Target, an XRE family transcriptional regulator from Enterococcus (possibly a single domain): MDKGVADIVKIKQVLKQESVKSLVEGTGLSKSTISSLKSGTRKVEKLNLSAAIKLTEYSDQVFRPIIEIWGEKPKK

Starting minibinder, 92 residues: SNYSEDDYTADSRIDLYEKVERFLARAEKIPNAALRRRSAERLLSAAEEVRRRIERGIASVPRGSRDERRLRRALRKLNRTIRRLRELIAAS

Here is the predicted structure of the unmutated complex.
């Protein structure tokens, strides 16, 4: 997984669930960029590739572990 | 949506702890301090819920059983893991 990956579903999830401050600090993207994506004035589907990769990486470091911990059903 | 407590075995509860420990080890290596702190914060919340599930597992197995001993061992380790998570957050 050394290649840059852009995943629109992950990007939308972090934009919904994370604060502007946390996303700016964790991705290095500008406050203007993050705020406009959250408000919808800038569309996620139109992000440049570098920004999309940074948001996807944020999800992989912050949310992926939680998904892997809770994502499997217990076996009976 | 939510799994009931009755769906969890001692093995599955211990597996949750082991996942928490593995992801803490990964989080400690994140170079960006803000991202490392945020990852640790999310993981701490999960670790505290895993602790509650291990505690309930202890209450649900026979006293003196092998599963009780295994769960109590995992609980001691998880308490140390939670302390490390709090320290990582405070240091970041």
């Amino acid at each position: 997984m050394d290649k840059g990956v852009a995943d629109i579903v992950k990007i939308k999830q972090v934009l919904k669930q994370e604060s502007v401050k946390s996303l700016v600090e964790g991705t290095g993207l500008s406050k203007s960029t993050i705020s406009s994506l959250k408000s919808g004035t800038r569309k996620v589907e139109k992000l440049n590739l570098s920004a999309a990769i940074k948001l996807t990486e944020y999800s992989d470091q912050v949310f992926r572990p939680i998904i892997e911990i809770w994502g499997e059903k217990p076996k009976k | 949506s939510n799994y009931s407590e009755d769906d969890y075995t001692a093995d599955s509860r211990i597996d949750l702890y082991e996942k928490v420990e593995r992801f803490l080890a990964r989080a400690e290596k994140i170079p960006n301090a803000a991202l490392r702190r945020r990852s640790a914060e999310r993981l701490l919340s999960a670790a505290e819920e895993v602790r509650r599930r291990i505690e309930r597992g202890i209450a649900s197995v026979p006293r003196g059983s092998r599963d009780e001993r295994r769960l109590r061992r995992a609980l001691r380790k998880l308490n140390r893991t939670i302390r490390r998570l709090r320290e990582l957050i405070a240091a970041s």

The site on the target is largely helical. Val62, Phe63, Pro65, Ile66, Ile69 and Trp70 offer nonpolar surface, while Glu18, Glu25, Gln61, Arg64 and Glu68 supply polar groups. All structures and outcomes here are computed, not measured. Each mutant alters the best binder so far, called the incumbent.

## Mutant 1: positions 7 and 35

For binding, p.Asp7Tyr with p.Leu35Ser is predicted to be detrimental. Loop position 7 loses contact with target Pro74. In helix 2, Leu35 rests against target Tyr58 and Gln61, whereas serine hydrogen-bonds to the backbone of target Gly26. That bond may not repay the lost packing, though either mutation could be responsible.

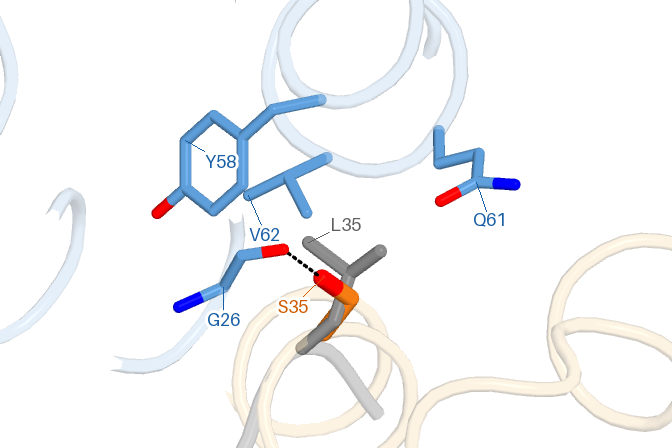
p.Leu35Ser, with the old side chain gray, the new one orange, and target Gly26, Tyr58, Gln61 and Val62 blue. Here and below, any dashes link polar atoms that lie close in one sampled model; a bond that most other predictions lack is treated as absent in the text.

## Mutant 2: positions 35 and 50

Relative to the incumbent, p.Leu35Thr with p.Val50His is expected to bind far worse. Both put polar groups at nonpolar contacts in helix 2, where Leu35 meets target Tyr58 and Val50 meets target Trp70. The mutant cannot be placed reliably, so its contacts are unknown.

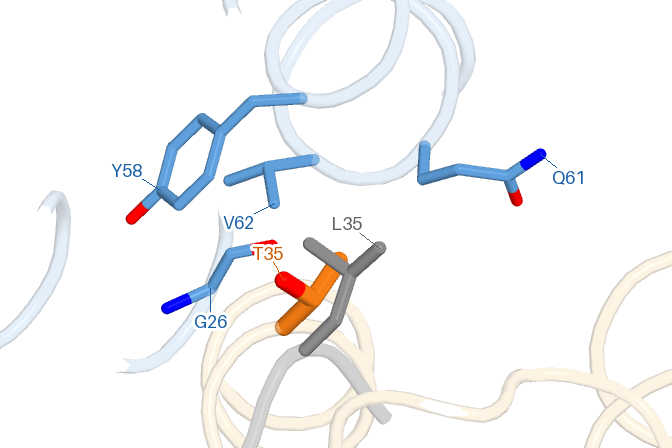
p.Leu35Thr overlaid on the incumbent's pose, near target Gly26, Tyr58, Gln61 and Val62.

## Mutant 3: positions 23 and 46

The modelled interface for p.Phe23Gly with p.Ala46Asp is far worse than the incumbent's. In helix 1, Phe23 covers target Pro65, Glu68 and Ile69; glycine only grazes the proline. In helix 2, Asp46 keeps alanine's contact with target Trp70 and adds a hydrogen bond. Lost packing, a floppier helix and a partly buried charge are all plausible costs.

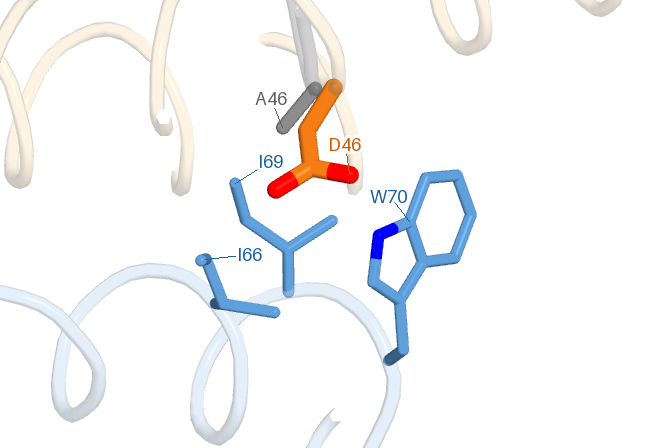
p.Ala46Asp beside target Ile66, Ile69 and Trp70.

## Mutant 4: positions 8 and 53

Combining p.Tyr8Ile and p.Arg53Met harms predicted binding. Loop position 8 lets go of target Pro74. Met53, in helix 2, lies against target Trp70 as arginine does, but carries no charge. The two effects cannot be separated here.

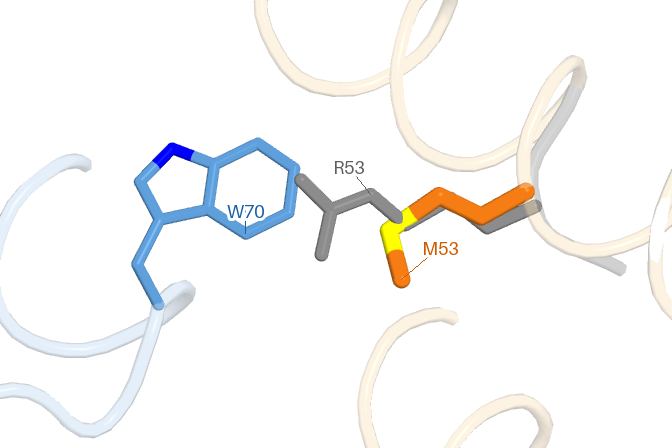
p.Arg53Met beside target Trp70.

## Mutant 5: positions 7 and 39

Compared with the incumbent, p.Asp7Trp with p.Ser39Tyr is predicted to bind less well. Position 7 again leaves target Pro74. Ser39, in helix 2, hydrogen-bonds to the backbone of target Gln61; tyrosine loses this bond, stays against target Val62 and reaches target Ile66. Contacts shift elsewhere too, suggesting that the added bulk reseats the binder.

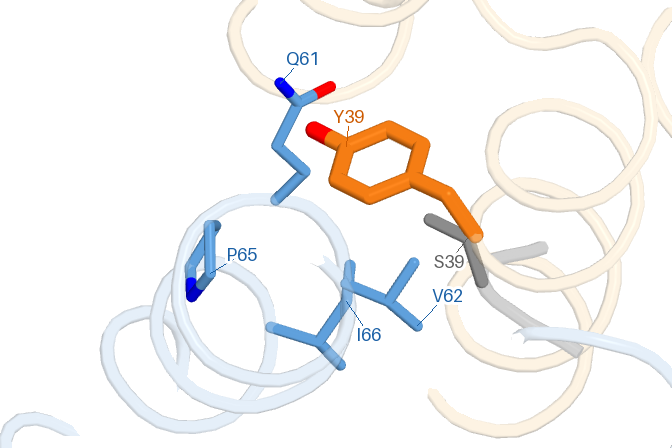
p.Ser39Tyr among target Gln61, Val62, Pro65 and Ile66.

## Mutant 6: positions 19 and 46

With p.Lys19His and p.Ala46Trp, the computed interface is much poorer, and no dependable pose emerges. In helix 1, Lys19 forms a salt bridge with target Glu72 and a hydrogen bond to the backbone of target Glu68. Shorter, mostly neutral histidine may manage neither, while tryptophan at 46 may crowd target Trp70.

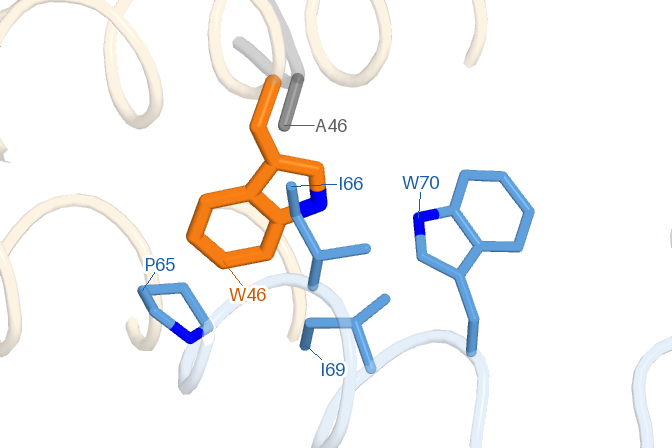
p.Ala46Trp with target Pro65, Ile66, Ile69 and Trp70.

## Mutant 7: positions 23 and 39

For binding, p.Phe23Tyr with p.Ser39Tyr is predicted to be highly detrimental. The originals contact the target around Pro65 and Val62 respectively, but the mutant's placement is uncertain. Both mutants carrying Tyr39 lose ground, which hints at limited room there without clearing Tyr23.

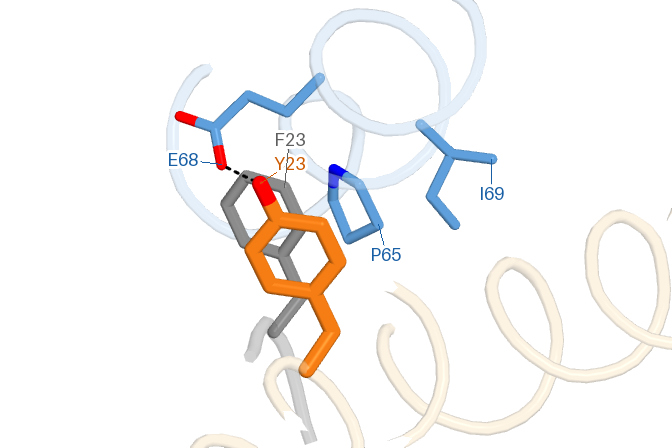
p.Phe23Tyr near target Pro65, Glu68 and Ile69.

## Mutant 8: position 50

Relative to the incumbent, p.Val50Phe is expected to bind far worse. Valine sits against target Trp70, and this mutation alone leaves no trustworthy pose. Together with the earlier histidine, it suggests that a ring is too bulky here, even a nonpolar one.

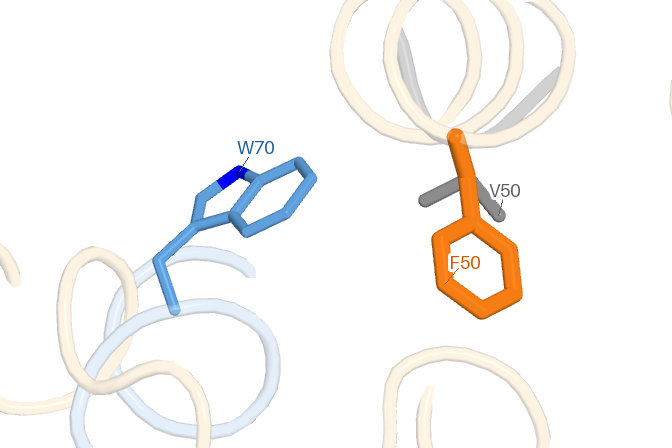
p.Val50Phe overlaid on the incumbent's pose, beside target Trp70.

## Mutant 9: positions 8 and 30

The modelled interface for p.Tyr8Leu with p.Ile30Ala roughly equals the incumbent's. Loop residue Ala30 still reaches target Gln61, while Leu8 loses target Pro74. That contact may be dispensable, or offset by new ones such as a hydrogen bond from binder Asn32 to the backbone of target Gly26. The starting design remains the incumbent.

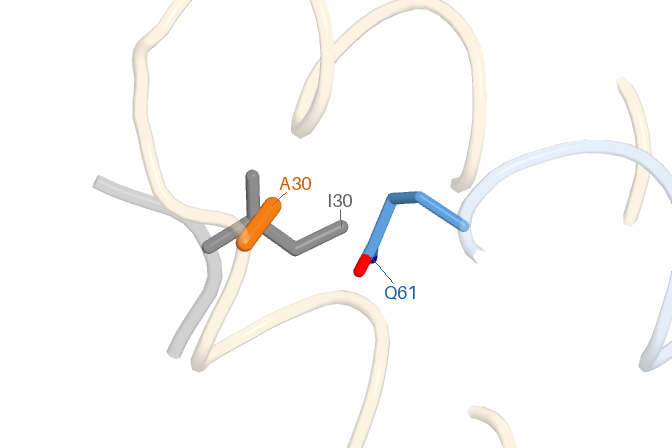
p.Ile30Ala beside target Gln61.

## Mutant 10: positions 23 and 31

Together, p.Phe23Gln and p.Pro31Lys benefit predicted binding. Glutamine preserves packing against target Pro65 and Ile69 and hydrogen-bonds to target Glu68, apparently suiting this partly polar patch. Loop position 31 has no lasting target contact before or after, although replacing proline could help by freeing the backbone. Both mutations are carried forward.

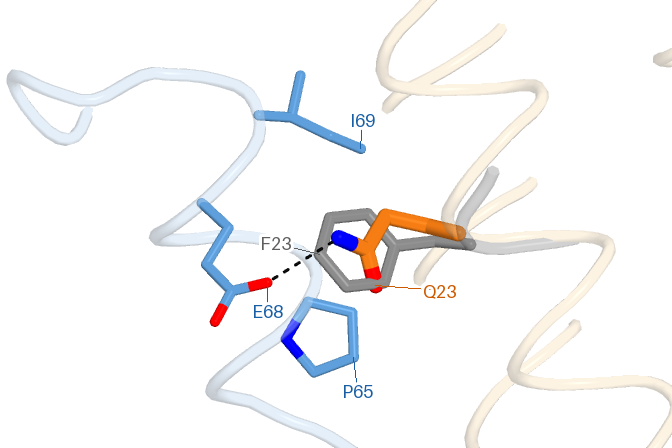
p.Phe23Gln near target Pro65, Glu68 and Ile69.

## Mutant 11: position 42

Against the new incumbent, p.Arg42Tyr is predicted to bind better. In helix 2, Arg42 forms a salt bridge with target Glu18 and lies across target Val62, Phe63 and Ile66. Tyrosine keeps these nonpolar contacts, and both touches and hydrogen-bonds to the glutamate. Its ring probably suits the hydrophobic patch better, while its hydroxyl satisfies the polar partner. The mutation is kept.

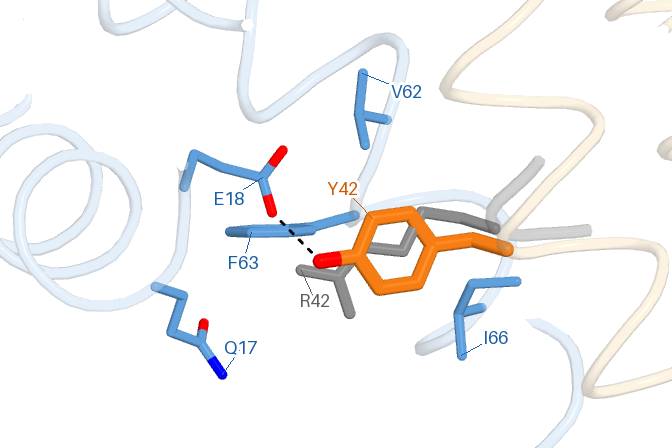
p.Arg42Tyr among target Gln17, Glu18, Val62, Phe63 and Ile66.

## Mutant 12: positions 23 and 39

The computed interface for p.Gln23Glu with p.Ser39Thr improves on the incumbent's. Glu23 gains a salt bridge with target Arg64, although it leaves target Ile69 and now meets target Glu68 as a like charge. Thr39 retains the bond to the backbone of target Gln61 and adds packing against target Val62 and Pro65, plausibly through its extra methyl group. Either could explain the gain, and both are kept.

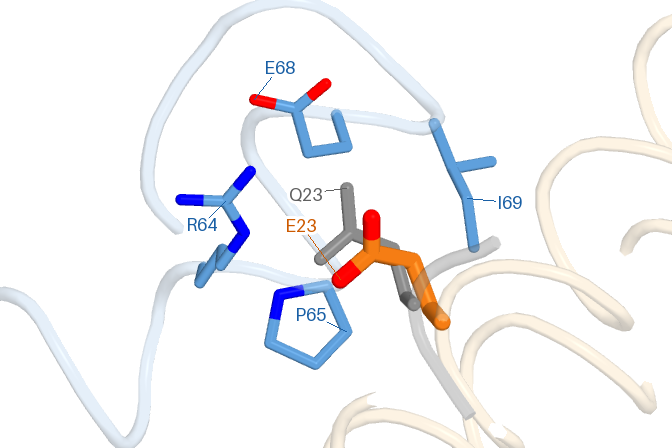
p.Gln23Glu with target Arg64, Pro65, Glu68 and Ile69.

## Mutant 13: position 34

For binding, p.Ala34Ser is predicted to be neutral. This helix 2 residue still touches target Glu25 and now hydrogen-bonds to it, but binder Thr39 loses its bond to target Gln61. The changes may cancel, and the incumbent stays.

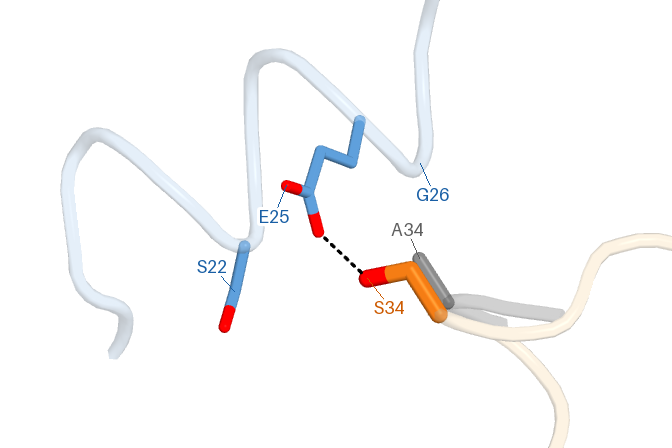
p.Ala34Ser near target Ser22, Glu25 and Gly26.

## Mutant 14: positions 32 and 39

Relative to the incumbent, p.Asn32Arg with p.Thr39Ile is expected to bind much worse. Loop position 32 trades a hydrogen bond to the backbone of target Glu25 for contact with target Gly26. Isoleucine keeps threonine's packing but lacks the hydroxyl that bonds to target Gln61. Losing these backbone anchors probably hurts, though neither mutation is tested alone.

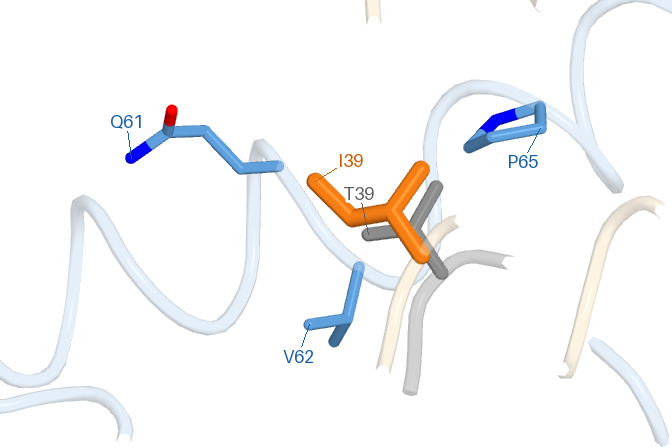
p.Thr39Ile among target Gln61, Val62 and Pro65.

## Mutant 15: position 38

The modelled interface for p.Arg38Glu falls far below the incumbent's. In helix 2, Arg38 pairs with target Glu18 and leans on target Val62. Reversing the charge presumably turns attraction into repulsion, though the pose is too uncertain to show this.

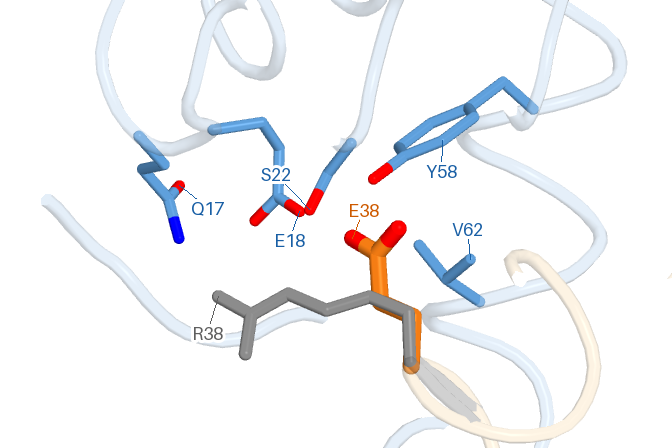
p.Arg38Glu overlaid on the incumbent's pose, near target Gln17, Glu18, Ser22, Tyr58 and Val62.

## Mutant 16: position 30

For predicted binding, p.Ile30Ser is detrimental. Ile30 rests on target Gln61, which serine only brushes. Since alanine holds that contact in an earlier, neutral pair, nonpolar character may matter more than size in this loop position. The mutation is dropped.

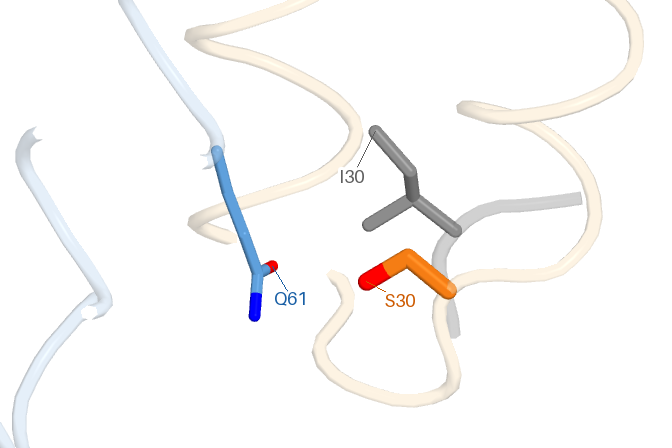
p.Ile30Ser beside target Gln61.

## What the target wants

The best design is mutant 12, predicted to bind far better than the start. Its net mutations are p.Phe23Glu, p.Pro31Lys, p.Ser39Thr and p.Arg42Tyr.

Final sequence: SNYSEDDYTADSRIDLYEKVERELARAEKIKNAALRRRTAEYLLSAAEEVRRRIERGIASVPRGSRDERRLRRALRKLNRTIRRLRELIAAS

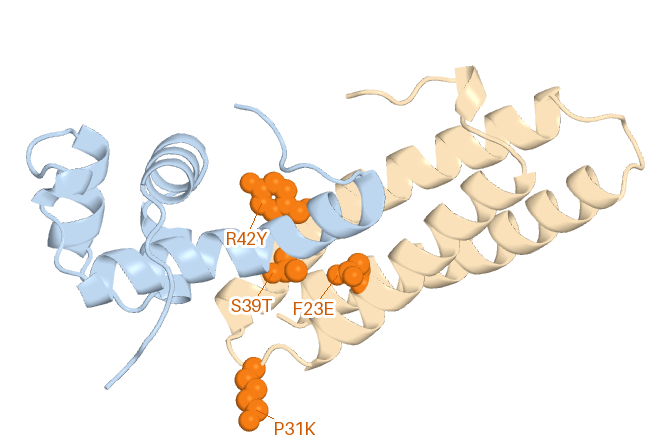
The final complex, with the target pale blue, the binder pale orange, and side chains that differ from the start as orange spheres.

Binder helix 2 carries most of the interface, and single mutations give the clearest guidance. The predictions favor a positive Arg38 facing target Glu18, and an aromatic hydrogen-bond donor, Tyr42, spanning that glutamate and the hydrophobic patch. They also favor compact Val50 against target Trp70 and a nonpolar loop residue 30 against target Gln61.

With less certainty, because the evidence comes from pairs, they favor nonpolar Leu35, small Ala46 and a small hydroxyl side chain at 39. At 23, they favor glutamine or glutamate, which combine packing with a polar interaction.

The predictions argue against rings at 39, 46 and 50, negative charge at 38, and serine at 30. An added hydrogen bond does not by itself improve predicted binding; the favored mutants make their polar contacts while preserving most of the surrounding packing.